The target is a bacterial DUF4143 domain-containing protein, or possibly one domain of it.

Target sequence: MNPKKVYCVDNGVVFVTSPSFTRDEGRRLENMVFAELRRRYSEIFYYNENRKECDFIVVRNSVPQLAIQVCYALTAENRKREVDGLLDALSFFKMGHGLILTYNQHDKFSVGDKTIEALPVSEYFKD

Starting minibinder: NFEEEKEKVIRILQTLKSNVSKEIKRLKAELEEAEEEGEDEEEIAEIKRALAYAILRYKYLSWLLRQLIKHNNEEMLRRVSRAVAEEVAESQ

In silico complex, binder last:
Amino acid sequence: MNPKKVYCVDNGVVFVTSPSFTRDEGRRLENMVFAELRRRYSEIFYYNENRKECDFIVVRNSVPQLAIQVCYALTAENRKREVDGLLDALSFFKMGHGLILTYNQHDKFSVGDKTIEALPVSEYFKD
Amino acid sequence: NFEEEKEKVIRILQTLKSNVSKEIKRLKAELEEAEEEGEDEEEIAEIKRALAYAILRYKYLSWLLRQLIKHNNEEMLRRVSRAVAEEVAESQ
């Protein structure tokens, strides 16, 4: 398996940026999530296999702990892509639960033996 | 030049952090008042959400500053400058 992963380490800059100089709510949200995840975890990977993407895979002690999509708003147009990418990552890493972190949307559902929970970034990282 | 641009970006980050810090203080006071006065649950939840996002934004801005200082080079300056520009646009 050729893993198409980009992981983030303190000795290098790996966070989501765009070549264009424009306002992008989704990119800003994803970067805030990455910064907070980096504060809490040492191993964070990007999953990309067969055109299925999942923004963050958090690993601890060589064991996948979290699979996270960041999506400012789930819409009818993007829901299938976001969910399918997350499901593919869950299958690949043999995980049963996945997260979609949004701006202000909640949802929870199952696909087969996998559960997916969508909730706001602000609630997930609440202290 | 590199040093001039770096100092400009640092000053912008410090200004953004200061503004967010003031917003956090204001939101904490607003939340405390709303809870003491028994405002409805929806209003309290909206204040809590705003406060949580302000705290996350402050942490993010702090992280950007640390990346620029830790990785003192042209590529990092470019990436941080771009992120800062997006944060400035969000404040408008």

Every structure here, and every gain, loss or tie in binding, is computed rather than measured.

Step 1. On the binder's second helix, Y60 packs against target N31 and M32. On its third, E86 pairs with target R27 and leans on R28, while E90 pairs with R23 and R28. Does Y60E+E86I+E90D raise, lower or preserve binding?

Prediction: It lowers it sharply. E60 finds target R38 and R39, I86 has no lasting partner, and D90 keeps only R28. The new salt bridges probably cannot replace the ring's packing and the lost pairs.

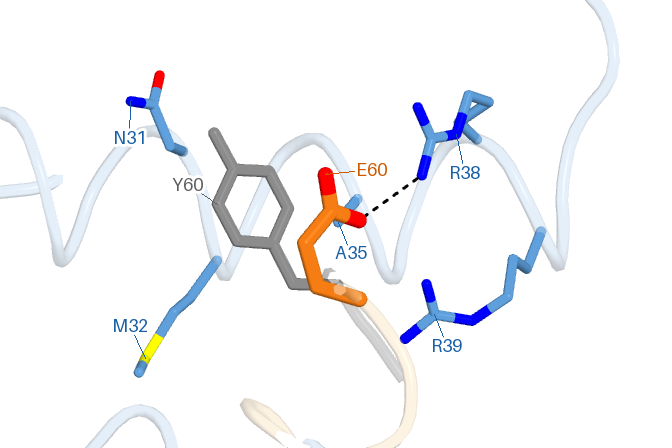
Y60E beside target N31, M32, R38 and R39, with the old side chain gray, the new one orange and target residues blue. In every panel, a dashed line is a polar contact in that particular model; the discussion ignores those that don't recur across predictions.

Step 2. In helix 2, K59 pairs with target E36, near R39 and R40, and W63 rests on F15, F34 and A35. Would K59R+W63Y be an upgrade?

Prediction: Yes, an upgrade, and it becomes the running best. R59 keeps E36 and adds packing against R39. Y63 touches target V13 and A35, and its hydroxyl can explain a new hydrogen bond to the G12 backbone. Either mutation could be responsible.

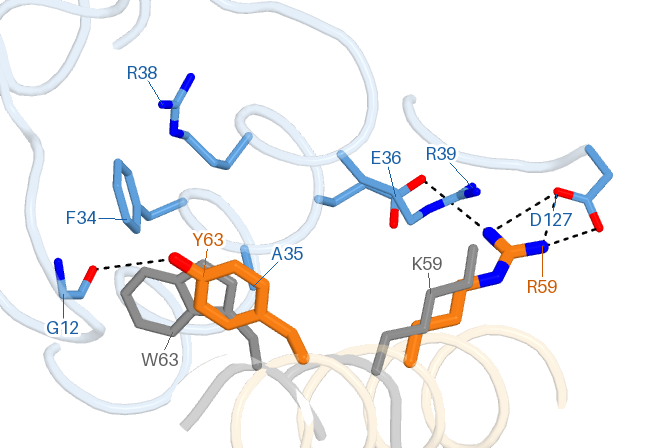
K59R+W63Y with target G12, A35, E36 and R39.

Step 3. A45 in helix 2 has no steady partner, while E90 forms a salt bridge with target R28. Does A45F+E90L enhance binding?

Prediction: No, it greatly reduces it, and the binder cannot be placed reliably. Leucine may fit poorly beside the charged R28, though the two mutations are not separated.

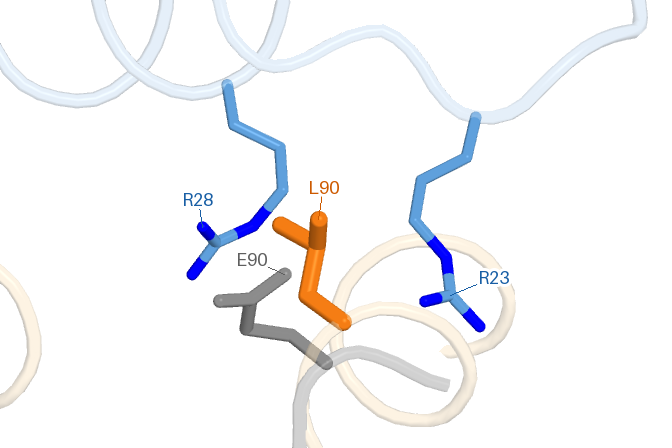
E90L overlaid on the earlier design's pose, with target R23 and R28.

Step 4. Y60 covers target N31, M32 and A35, L64 in the same helix touches V13, and E90 pairs with R28. Does Y60F+L64I+E90D raise, lower or preserve binding?

Prediction: It lowers it substantially. The binder shifts: F60 moves toward target V16 and F21, I64 loses contact, and D90 switches to R23. These modest substitutions may together unsettle the fit around M32.

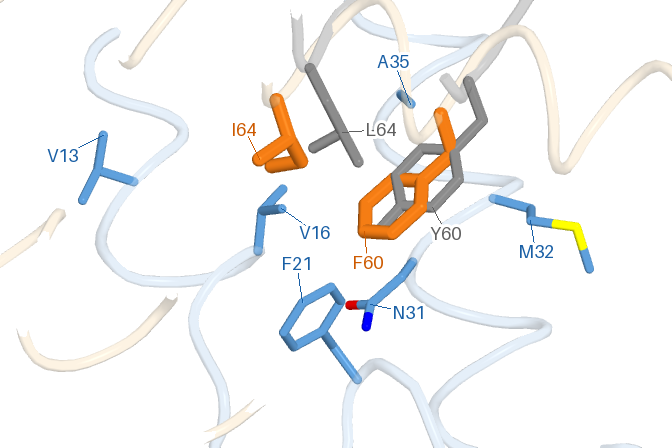
Y60F+L64I with target V13, V16, F21, N31 and M32.

Step 5. Y53 in helix 2 hydrogen-bonds to the backbone of target T102 and Y103 and packs against Y103, V121 and S122. R59 pairs with target E36, and E87 in helix 3 with R28. Suppose Y53T+R59Q+E87W goes in: is that an upgrade?

Prediction: No, a steep downgrade, with no dependable binding position. Removing a ring and two salt bridges at once likely costs too much.

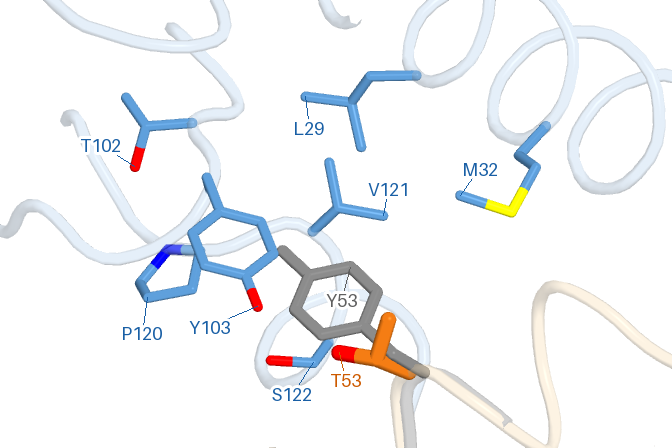
Y53T overlaid on the earlier design's pose, with target T102, Y103, V121 and S122.

Step 6. Y53 bonds to the target backbone at T102 and Y103, Y63 does so at G12, and E86 pairs with R27. Does Y53F+Y63W+E86L enhance binding?

Prediction: No, it reduces it. F53 packs against target L29, M32 and Y103, W63 against F34 and A35, and L86 against R27 and R28. This packing may not repay the combined loss of polar contacts.

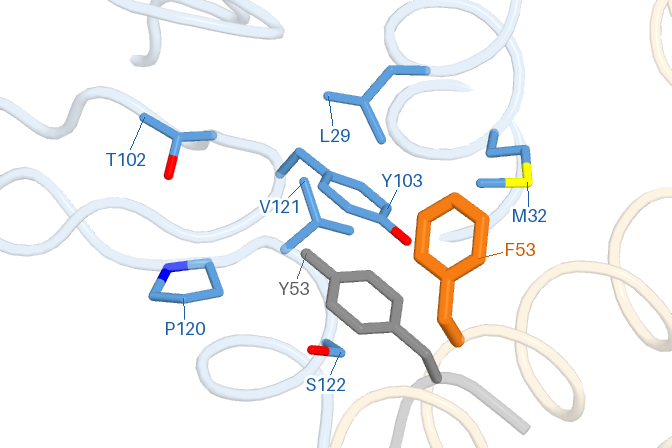
Y53F with target L29, M32, T102 and Y103.

Step 7. A52 in helix 2 touches target S122, R59 pairs with E36, and E90 with R28. Does A52Y+R59Q+E90Y raise, lower or preserve binding?

Prediction: It lowers it heavily, leaving the binder's position uncertain. Both charge pairs are removed, and the bulky tyrosines may crowd the interface.

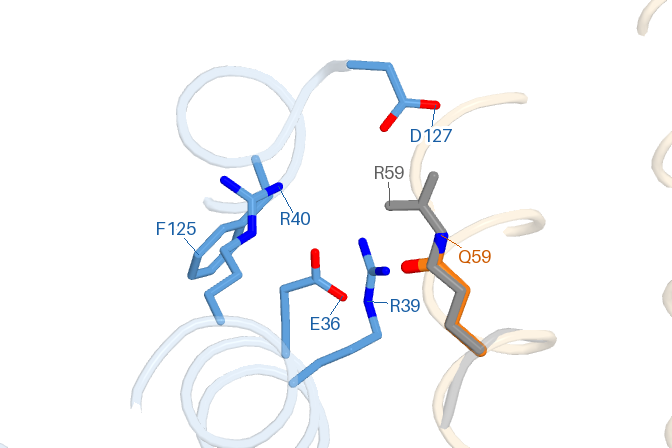
R59Q overlaid on the earlier design's pose, with target E36, R39 and R40.

Step 8. Y53 sits against target Y103 and V121, M76 in helix 3 grazes G12, and E86 pairs with R27. Would Y53R+M76T+E86Q be an upgrade?

Prediction: No, a major downgrade, and no convincing complex emerges. One plausible cause is putting a charge into the partly hydrophobic site that holds Y53.

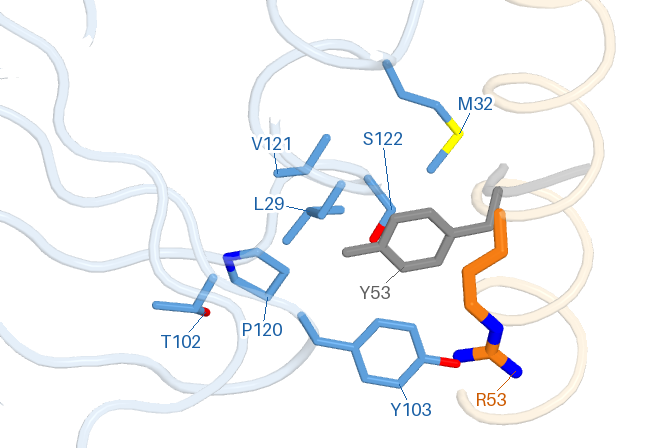
Y53R overlaid on the earlier design's pose, with target M32, Y103 and V121.

Step 9. Neither R66 in helix 2 nor A83 in helix 3 steadily touches the target. Does R66A+A83D enhance binding?

Prediction: No, it reduces it a great deal. A66 stays out of contact and D83 gains a salt bridge with target R27, so the contacts do not explain the drop.

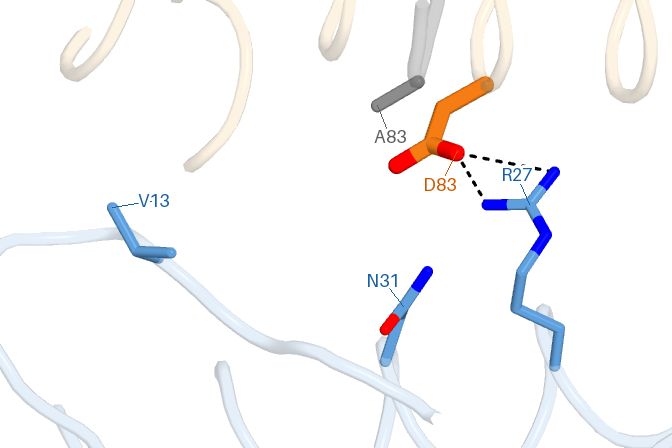
A83D with target V13, R27 and N31.

Step 10. L56 in helix 2 packs against target E36 and V121, and E86 pairs with R27. Does L56N+E86L raise, lower or preserve binding?

Prediction: It lowers it severely, with no reliable placement. Polar asparagine probably suits the greasy surface around V121 poorly.

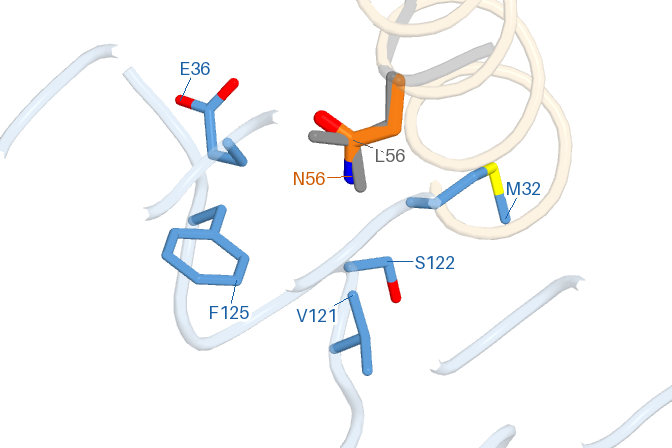
L56N overlaid on the earlier design's pose, with target M32, E36 and V121.

Step 11. R59 pairs with target E36 and leans on R39, E86 pairs with R27, and A89 in helix 3 brushes R23. Is swapping in R59K+E86K+A89L an upgrade?

Prediction: No, a large downgrade. K59 keeps only E36, K86 merely skims the target, and L89 finds no partner. Replacing an acid with a base near target R27 may contribute.

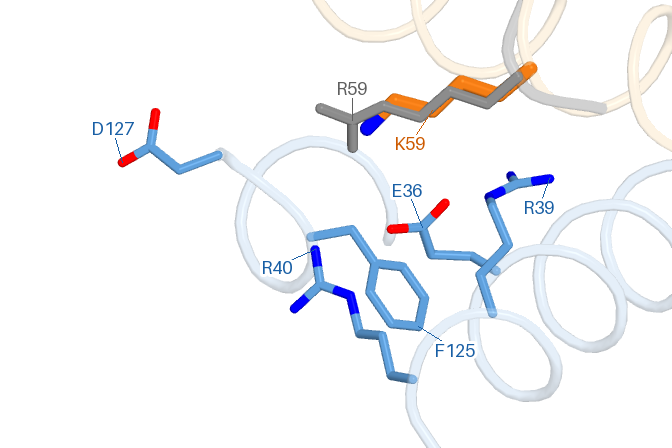
R59K with target E36, R39 and R40.

Step 12. R57 in helix 2 lies near the similarly charged target R28, while E86 pairs with R27. Does R57Q+E86R enhance binding?

Prediction: No, it reduces it. Q57 hydrogen-bonds to R28, but R86 now faces R27, and binder E90 loses its salt bridge. Those costs seem to outweigh the relief at 57.

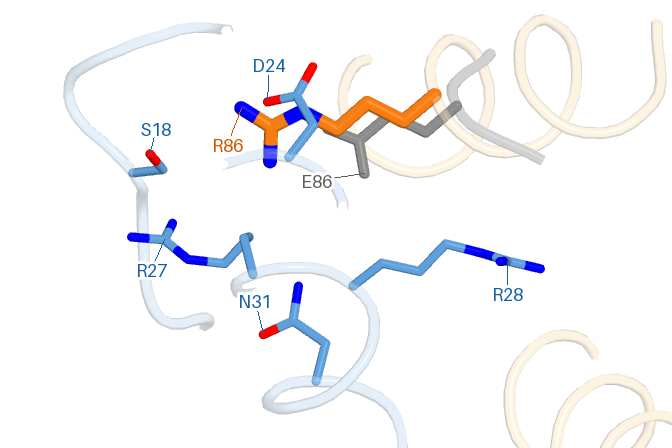
E86R with target D24, R27 and R28.

Step 13. Y53 hydrogen-bonds to the target backbone at T102 and Y103, and Y63 at G12. Does Y53F+Y63F raise, lower or preserve binding?

Prediction: It roughly preserves it, and the step 2 design remains the running best. Both rings lose their hydrogen bonds, but F53 packs against target L29, M32, Y103 and S122, and F63 against F15, F34 and A35. That packing, plus a new bond from binder R79 to the F15 backbone, may compensate.

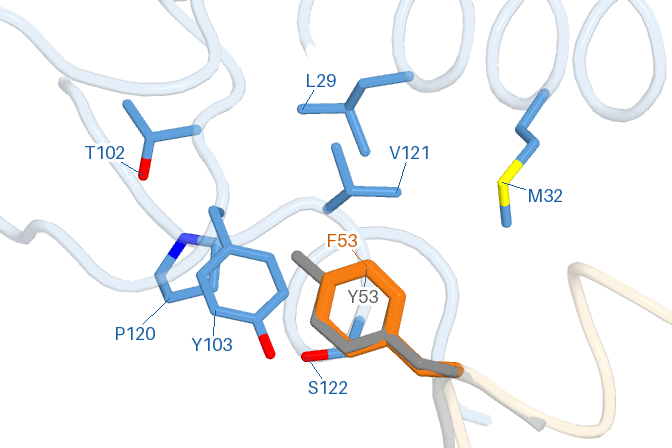
Y53F with target L29, M32, Y103 and S122.

Step 14. A45 has no steady contact, E86 pairs with target R27, and A89 brushes R23. Would A45F+E86L+A89K be an upgrade?

Prediction: Yes, an upgrade, and all three carry forward. F45 only grazes target E123, L86 packs against V16, D24 and R28, and K89 forms a salt bridge with D24. Since A45F and E86L also appear in losing variants, the new charge pair is a tempting explanation, though it is never tested alone.

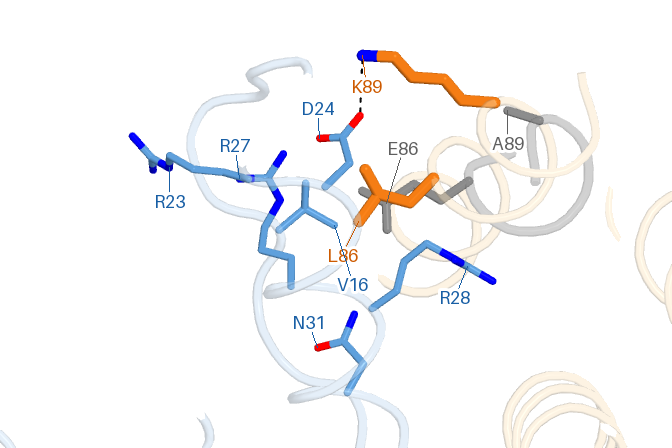
E86L+A89K with target V16, D24, R27 and R28.

Step 15. In the running best, Y63 bonds to target G12 and touches A35 and R38, and R82 in helix 3 grazes V16. E90 pairs with target R28 but lies near the acidic D24 and E25. Does Y63W+R82K+E90A enhance binding?

Prediction: Yes, it enhances it, giving a new running best. W63 packs against target F34 and A35, K82 has no steady partner, and A90 still touches R28. Alanine may remove repulsion without the bulk of the leucine or tyrosine tried earlier, while binder E87 still pairs with R28.

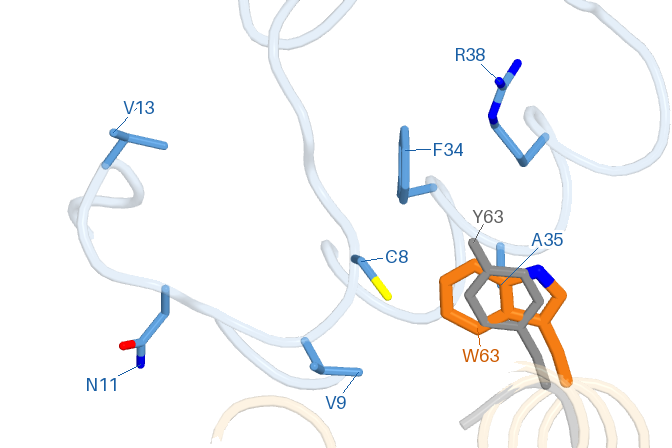
Y63W with target V13, F34, A35 and R38.

Step 16. R49 in helix 2 rests on target N104. Y53 packs around M32 and V121 and bonds to the backbone of T102, Y103 and S122. Does R49V+Y53F raise, lower or preserve binding?

Prediction: It lowers it drastically, and the binder has no trustworthy position. Y53F is tolerated in step 13, so the cause may be the shorter side chain at 49, or a greater reliance on the hydroxyl in this design.

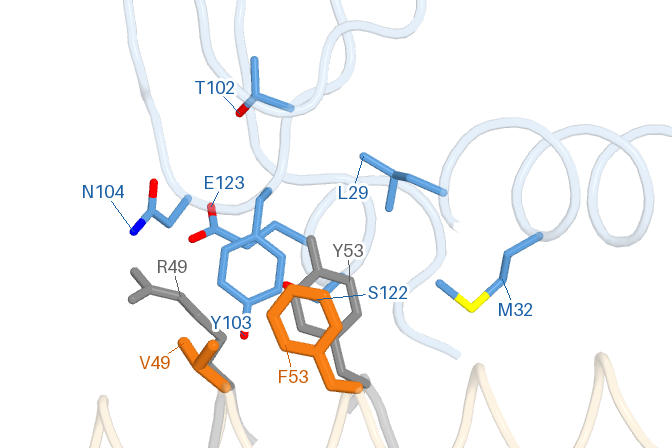
R49V+Y53F overlaid on the earlier design's pose, with target T102, Y103, N104 and S122.

The best design overall comes from step 15, with a confidently modelled interface and far better predicted binding than the start. It carries A45F+K59R+R82K+E86L+A89K+E90A, with position 63 back to tryptophan.

Final sequence: NFEEEKEKVIRILQTLKSNVSKEIKRLKAELEEAEEEGEDEEEIFEIKRALAYAILRYRYLSWLLRQLIKHNNEEMLRRVSKAVALEVKASQ

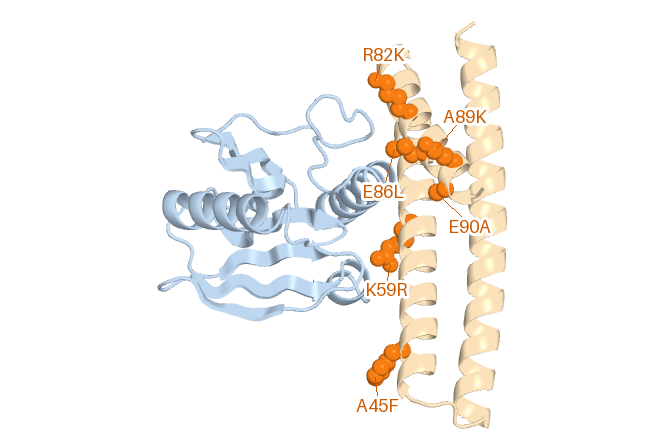
The final complex, with the target pale blue, the binder pale orange and side chains that differ from the start as orange spheres.

What does this target want? Mutations always come in groups here, so the lessons are inferences. On helix 2, the predictions favor tyrosine at 53 against target Y103 and V121, hydrophobic leucine at 56, and tyrosine at 60 over N31 and M32. They also favor a positive side chain at 59 for target E36, an aromatic ring at 63 near A35, and keeping R49 against N104.

On helix 3, they favor leucine at 86 together with lysine at 89 for target D24, plus glutamate at 87 and a small alanine at 90 beside R28. They disfavor nonaromatic residues at 53 or 60, a polar one at 56, positive charge at 86, and leucine, tyrosine or aspartate at 90.